Editing a minibinder against a DUF5839 family protein

The starting design is an 86-residue minibinder that lays two helices and a loop against its target, a DUF5839 family protein from Marinococcus, or possibly one domain of it. None of these binders has been made or tested; all structures and outcomes are computed.

Target: MKTNNTIAAYHIFRRDENGAPVLNTNRLYHWNIPKRLREEPIQPGDIVQVPTKKGRRSVLVMKVFREDIEETGREYKKVIKVLERAPETNPQES

Starting design: DEERRARRLQREARELFREIDREIDRIERRIRRERRRGGSRRRIRRLERLREELVNLAVRLREYWGTEQAESVREDFERVVRELDQ

Folding the sequences together gives this model.
Amino acid sequence: MKTNNTIAAYHIFRRDENGAPVLNTNRLYHWNIPKRLREEPIQPGDIVQVPTKKGRRSVLVMKVFREDIEETGREYKKVIKVLERAPETNPQES
Amino acid sequence: DEERRARRLQREARELFREIDREIDRIERRIRRERRRGGSRRRIRRLERLREELVNLAVRLREYWGTEQAESVREDFERVVRELDQ
């Protein structure tokens, strides 16, 4: 099964007065998507919690893709959980 | 009908978000090239400003995700792209 396994995201260092994320835009960083988070796949625009050198941080997902990590040998730390999905305005039928 | 409209708007927002991300990547590559050549600090600062504007558009798009108000974000995005092409 070939699912997306990698995100690229900006760190969020705070929220402004309207609740909008204020980003650290210096660099995109990468994290692995664990299988438990693939049932409801992460999308660009989601905010997720990730481990960093300074502890757990929120990041704004810019890209979701599949990297062939068996060929690259890269080991990214794993996304911890989804914090906020990109907003939806469509009411669900019950 | 309402659900079909929402799905269309969601697809359009996702597409615009990817377009913004691609332009950010292009600007970043251009900034790296300018820095390697010892290029104009004025030109580099202009590119950095435009990059920041694009990132702010991605944030704004998230706020309007899947709504008709996202059109204002597309309009601003296209203005930035035109400025980059000058």

On the binder's first helix, Phe17 rests on target Pro44, Gly45 and Met62, while Asp21 and Asp25 form salt bridges with target Lys63. On the second, Arg51 and Val55 meet target Tyr10 and Thr25, and Val59 covers target Pro21 and Leu23. Binder Arg62 hydrogen-bonds to the backbone of target Gly45 and Arg85 and pairs with target Glu84. In the loop, Trp65 lies against target Ala86 and Pro87. Each mutant below edits the working design, meaning the best binder so far.

Mutant 1. What happens with Phe17 to Met, Val59 to Tyr and Trp65 to Asp? Result: The combination is computed to be strongly unfavorable. All three original side chains cover nonpolar patches around target prolines, and the mutant has no reliable placement. Disrupted hydrophobic packing is a likely cause, though no single edit can be blamed.

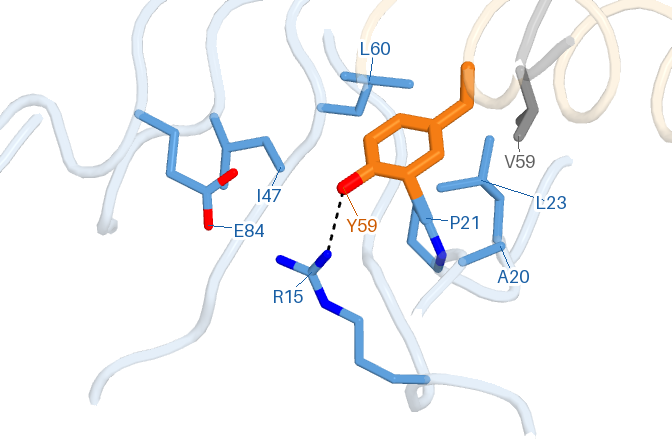
Binder Val59 to Tyr near target Pro21, Leu23 and Ile47, with the old side chain gray, the new one orange and target residues blue. Each close-up shows one of several predicted models, with close polar atoms joined by dashes; some don't hold up in repeat predictions, and the text doesn't count them.

Mutant 2. How do Ala6 to Leu and Arg62 to Tyr fare? Result: They are computed to be strongly unfavorable, and the binding position becomes uncertain. Binder Ala6 has no lasting contact, so suspicion falls on the tyrosine, which cannot reproduce arginine's salt bridge to target Glu84.

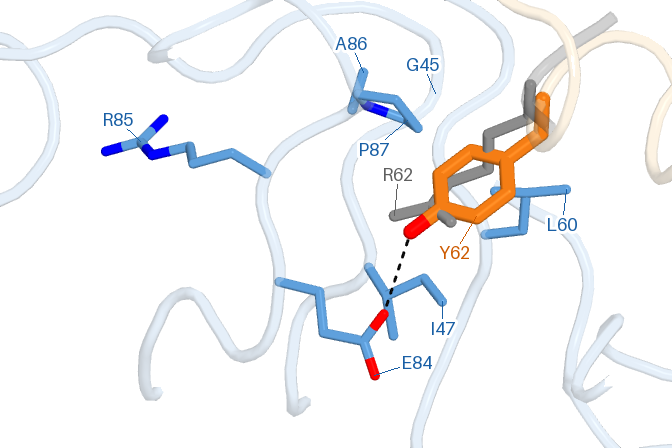
Binder Arg62 to Tyr beside target Gly45, Glu84 and Arg85.

Mutant 3. What about Phe17 to Gln, Arg51 to Asn and Gly66 to Gln? Result: This set is computed to be highly unfavorable. No dependable complex emerges. Polar Gln17 may suit the patch around target Met62 poorly, and Asn51 may be too short to keep arginine's hydrogen bonds to target Tyr10 and Thr25.

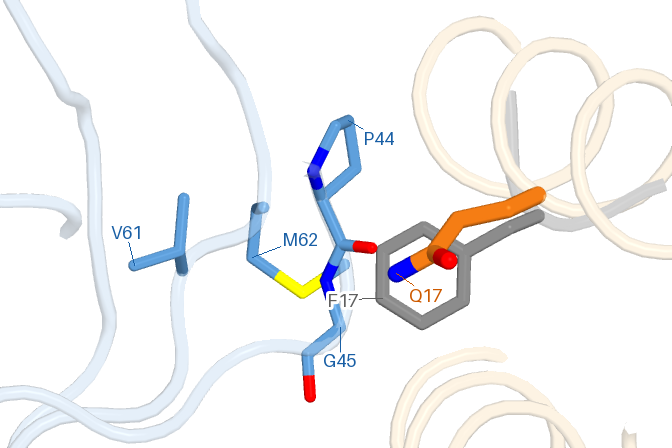
Binder Phe17 to Gln, laid onto the earlier design's pose, near target Pro44, Gly45 and Met62.

Mutant 4. What follows from Gln10 to Tyr and Gly66 to Tyr? Result: The pair is computed to be neutral and is not kept. Both original residues only graze the target. Binder Tyr10 now leans on target Glu88, binder Tyr66 lies along target Pro87 through Asn90, and binder Arg14 gains a hydrogen bond to the backbone of target Pro44. These extra contacts bring no clear predicted benefit.

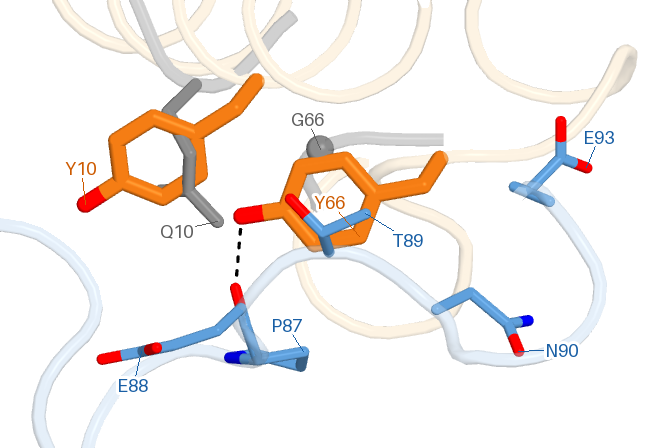
Binder Gly66 to Tyr and Gln10 to Tyr near target Pro87, Glu88, Thr89 and Asn90.

Mutant 5. How does the design respond to Arg62 to Lys and Trp65 to Val? Result: The change is computed to be strongly unfavorable, leaving no trustworthy pose. Lysine keeps the charge but lacks arginine's broad, forked hydrogen-bonding group, while valine offers target Ala86 and Pro87 much less surface than tryptophan. Either loss could matter.

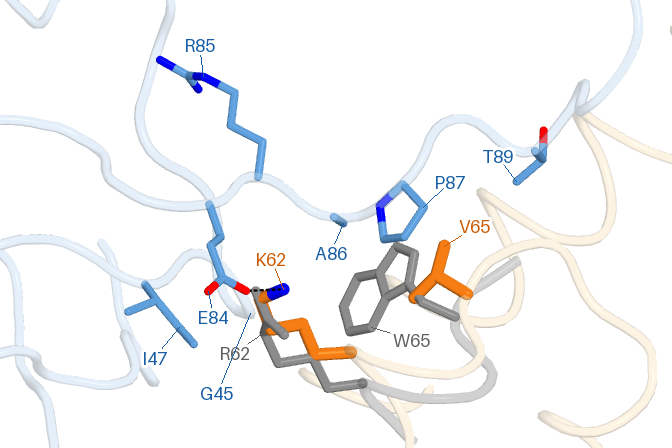
Binder Arg62 to Lys and Trp65 to Val by target Gly45, Glu84, Ala86 and Pro87.

Mutant 6. What do Phe17 to Val, Arg62 to His and Trp65 to Val do? Result: Together they are computed to be highly unfavorable. The binder cannot be placed with confidence, plausibly because two large packing groups shrink and histidine lacks the reach and steady charge to pair with target Glu84.

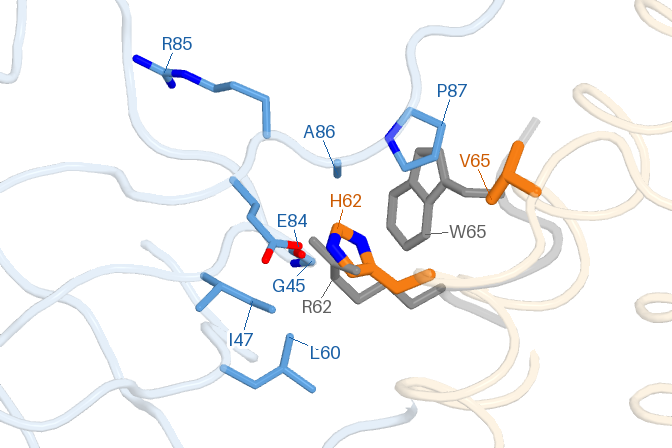
Binder Arg62 to His and Trp65 to Val near target Ile47, Glu84 and Pro87.

Mutant 7. What comes of Gln10 to Asn, Asp21 to Tyr and Arg62 to Gln? Result: This mutant is computed to be unfavorable. Its pose is uncertain, but the edits remove charges that paired with target Lys63 and Glu84, which may contribute.

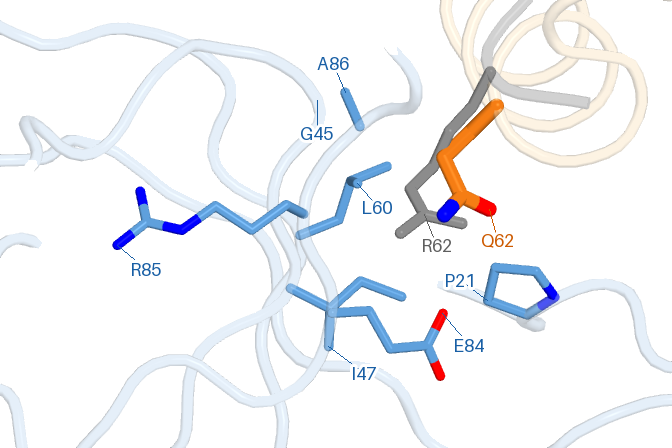
Binder Arg62 to Gln among target Gly45, Ile47, Leu60 and Glu84.

Mutant 8. And Glu3 to Lys, Phe17 to Tyr and Asp25 to Ser? Result: The trio is computed to be strongly unfavorable, with no settled binding position. Binder Glu3 has no steady contact to lose. The tyrosine hydroxyl may fit poorly against target Pro44, Gly45 and Met62, and serine cannot keep the salt bridge to target Lys63.

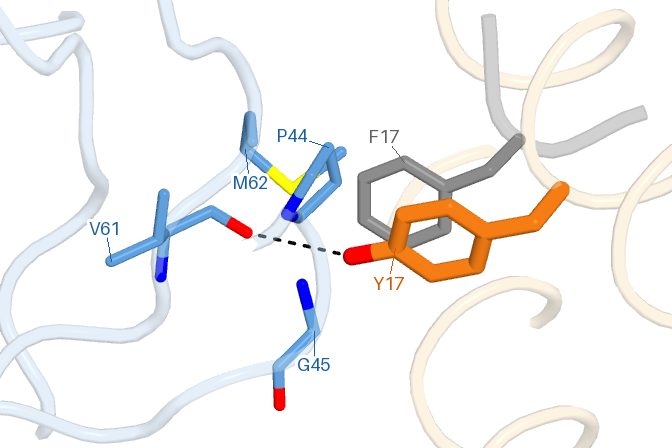
Binder Phe17 to Tyr beside target Pro44, Gly45, Val61 and Met62.

Mutant 9. What happens with Glu52 to Gln and Glu63 to Met? Result: The pair is computed to be strongly favorable, and both edits enter the working design. Neither glutamate on the second helix holds a steady contact. Gln52 now touches and hydrogen-bonds to target Thr25, while Met63 lies across target Gly19, Ala20 and Pro21, a patch that should suit a flexible, nonpolar side chain. Their separate contributions are unresolved.

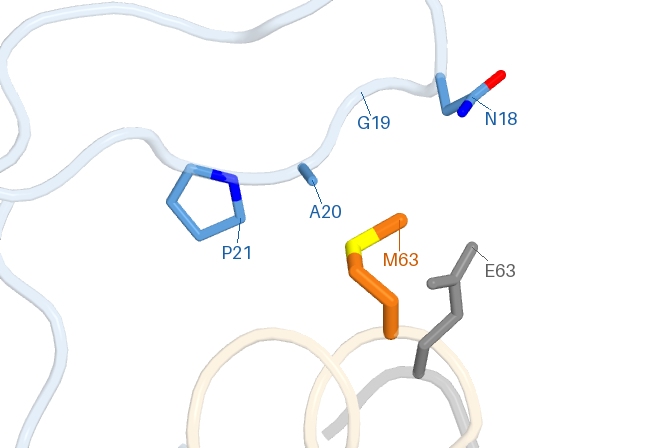
Binder Glu63 to Met near target Asn18, Gly19, Ala20 and Pro21.

Mutant 10. How do Ile24 to Trp, Val55 to Ile and Arg62 to Tyr fare? Result: They are computed to be strongly unfavorable, and no reliable pose remains. Losing arginine's backbone hydrogen bonds and its salt bridge to target Glu84 is a plausible cause, although the two larger side chains near target Tyr10 could also contribute.

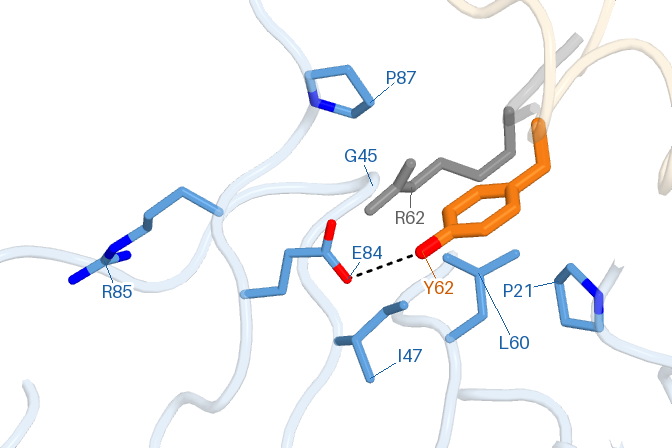
Binder Arg62 to Tyr among target Gly45, Ile47, Leu60 and Glu84.

Mutant 11. What about Asp21 to Ser, Ile24 to Val and Val55 to Ile? Result: This set is computed to be favorable, and all three edits are carried forward. Ser21 trades a salt bridge with target Lys63 for a hydrogen bond to the backbone of target Met62. Ile55 meets target Tyr10 and Thr25 as valine did, perhaps more snugly, while Val24 remains peripheral. Target Tyr10 also switches hydrogen-bond partners, from binder Arg51 to binder Glu28. Any of these shifts may help.

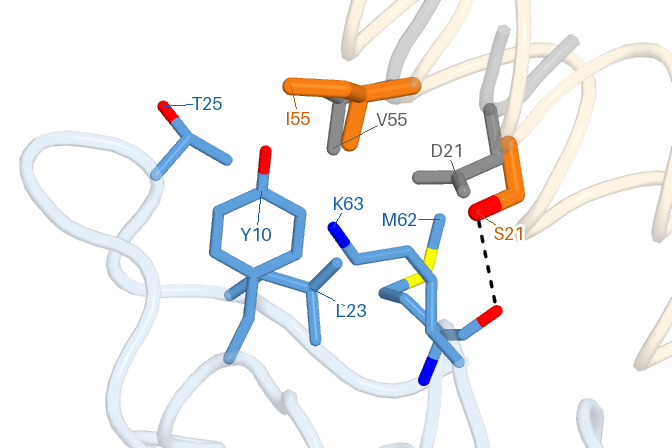
Binder Val55 to Ile and Asp21 to Ser with target Tyr10, Thr25, Met62 and Lys63.

Mutant 12. What follows from Gln52 to Ala, Ile55 to Val and Met63 to His? Result: The edits are computed to be highly unfavorable. Ala52 loses the hydrogen bond to target Thr25, while Val55 keeps the same partners. His63 bonds to the backbone of target Asn18 but leaves target Pro21, and binder Arg14 and Arg62 lose hydrogen bonds too. The losses seem to outweigh the new bond.

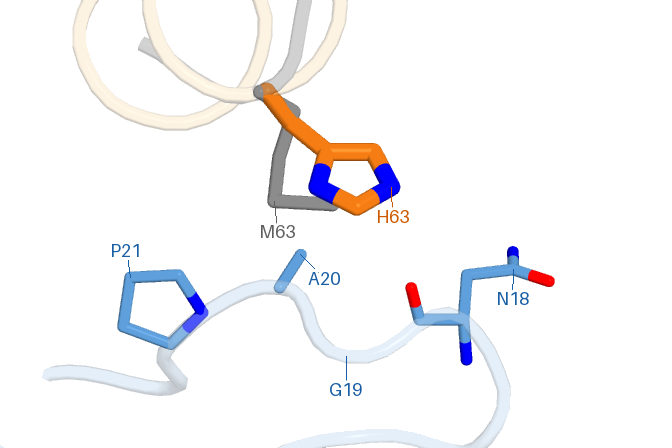
Binder Met63 to His near target Asn18, Gly19, Ala20 and Pro21.

Mutant 13. What do Arg11 to Asn and Arg62 to Glu do? Result: Their effect is computed to be strongly unfavorable. Binder Arg11 only brushes target Thr89, so little is lost there. Glu62 gives up arginine's backbone hydrogen bonds and puts a negative charge beside target Glu84, probably turning attraction into repulsion.

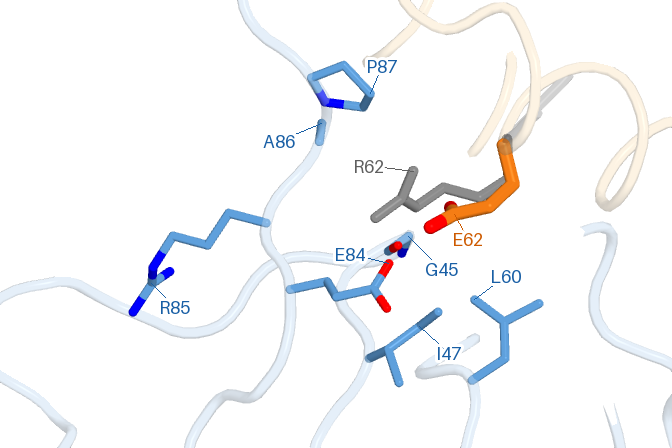
Binder Arg62 to Glu beside target Gly45, Glu84, Arg85 and Ala86.

Mutant 14. And Arg51 to His with Arg62 to Leu? Result: This pairing is computed to be unfavorable. His51 hydrogen-bonds to target Tyr10 in place of the target Thr25 backbone. Leu62 nestles against target Gly45 and Leu60, but nonpolar contact apparently cannot replace arginine's hydrogen bonds and salt bridge. Binder Phe17, Asp25 and Met63 also lose some packing.

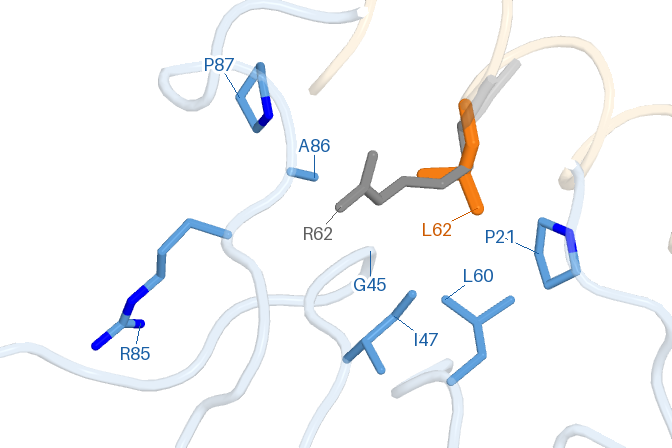
Binder Arg62 to Leu among target Gly45, Ile47 and Leu60.

Mutant 15. What comes of Ala6 to Ile, Gln10 to Ala and Gln52 to Glu? Result: The mutant is computed to be neutral, so the working design stands. Ile6 makes no steady contact, and Glu52 keeps the hydrogen bond to target Thr25, suggesting that an amide is not required. Ala10 gives up most contact with target Pro87 through Thr89, at no evident net cost.

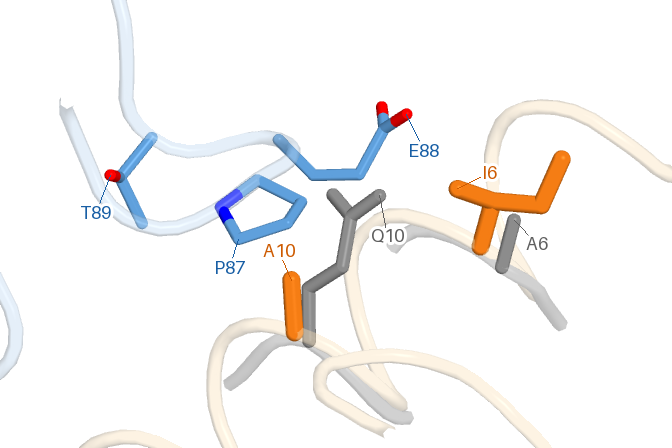
Binder Gln10 to Ala and Ala6 to Ile with target Pro87, Glu88 and Thr89.

Mutant 16. How does the design respond to Glu2 to Pro, Arg7 to Glu and Gln10 to Ile? Result: The change is computed to be favorable, and all three edits are kept. Ile10 preserves packing along target Pro87 through Thr89 without glutamine's hydrogen bond. Glu7 only skims target Thr89, where arginine rested, and Pro2 has no lasting contact. These contacts do not explain the gain.

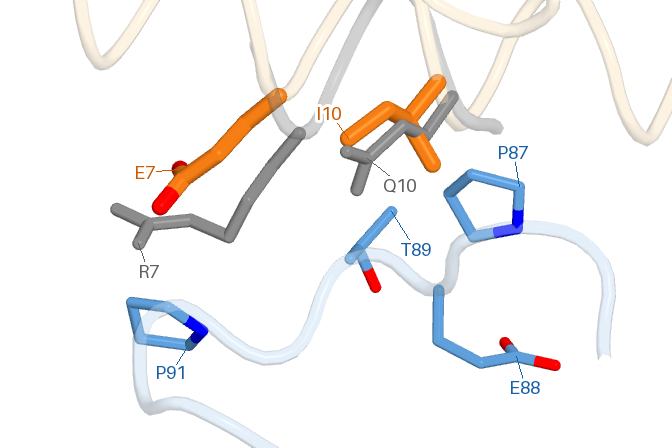
Binder Gln10 to Ile and Arg7 to Glu near target Pro87, Glu88, Thr89 and Pro91.

Mutant 17. What happens with Val24 to Trp and Asp25 to Phe? Result: Together they are computed to be strongly unfavorable. Trp24 hydrogen-bonds to target Tyr10, which valine hardly reached, and both new side chains touch target Leu28. However, the salt bridge to target Lys63 disappears, along with hydrogen bonds from binder Glu28 and Arg51 and packing by binder Ser21. The added bulk may displace more useful interactions.

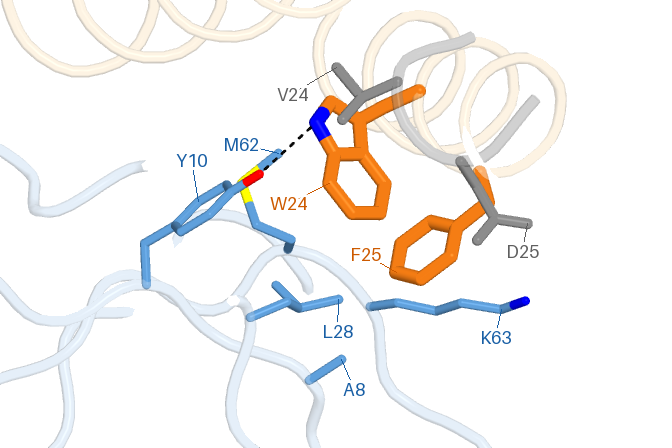
Binder Asp25 to Phe and Val24 to Trp by target Tyr10, Leu28 and Lys63.

Mutant 18. What about Ile10 to Leu, Arg11 to Tyr and Arg62 to Asp? Result: This combination is computed to be highly unfavorable. Leu10 retains only target Pro87, and Tyr11 finds no steady partner. Short, negative Asp62 makes none of arginine's bonds to target Gly45 and Glu84, probably a major loss, and binder Arg14 also sheds contacts.

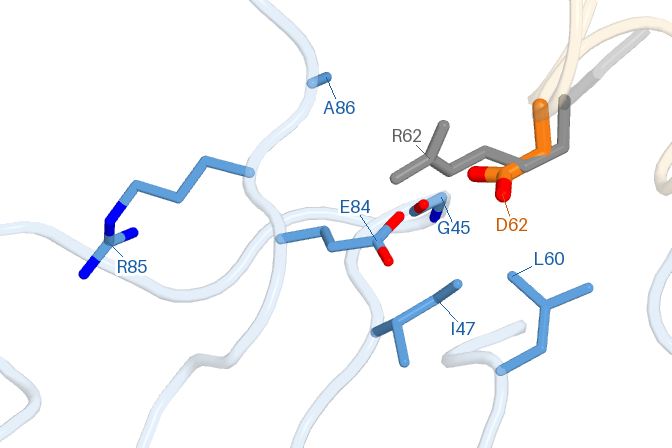
Binder Arg62 to Asp near target Gly45, Ile47, Leu60 and Glu84.

The best design overall in these predictions is mutant 16, computed to be strongly favorable relative to the start. It carries Glu2 to Pro, Arg7 to Glu, Gln10 to Ile, Asp21 to Ser, Ile24 to Val, Glu52 to Gln, Val55 to Ile and Glu63 to Met.

Final design: DPERRAERLIREARELFREISREVDRIERRIRRERRRGGSRRRIRRLERLRQELINLAVRLRMYWGTEQAESVREDFERVVRELDQ

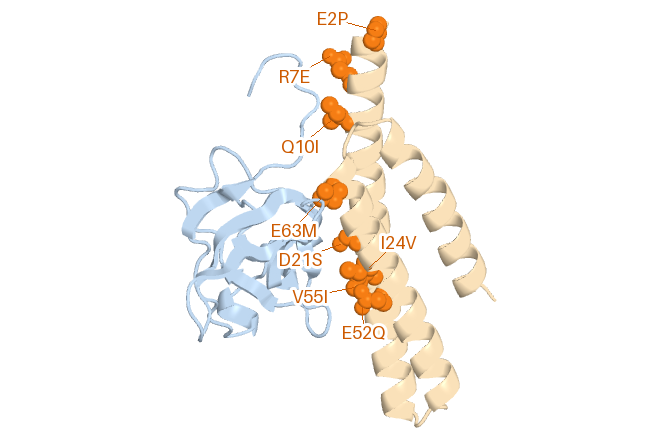
The whole final complex, with the target pale blue, the binder pale orange and side chains that differ from the start as orange spheres.

What does this target want from a binder? The predictions most consistently favor arginine at binder position 62, where it joins backbone hydrogen bonds with a salt bridge to target Glu84. Every mutant replacing it fares worse, even with lysine, although each also carries other edits. Around it, they favor nonpolar side chains: Phe17 on target Pro44 and Met62, Ile55 on target Tyr10 and Thr25, Val59 on target Pro21 and Leu23, Met63 on target Gly19 through Pro21, and Trp65 on target Ala86 and Pro87. These preferences also rest on grouped edits.

The favored polar contacts link binder Arg14 to target Gln43, Glu88 and nearby backbone, Ser21 to the backbone of target Met62, Asp25 to target Lys63, Glu28 to target Tyr10, and Arg51 and Gln52 to target Thr25. Binder position 52 appears to accept glutamate too, and position 10 tolerates varied side chains. The predictions argue against an acid at binder position 62, smaller or more polar replacements for Phe17 and Trp65, and paired bulky aromatics at positions 24 and 25, whose new contacts come at the expense of existing ones.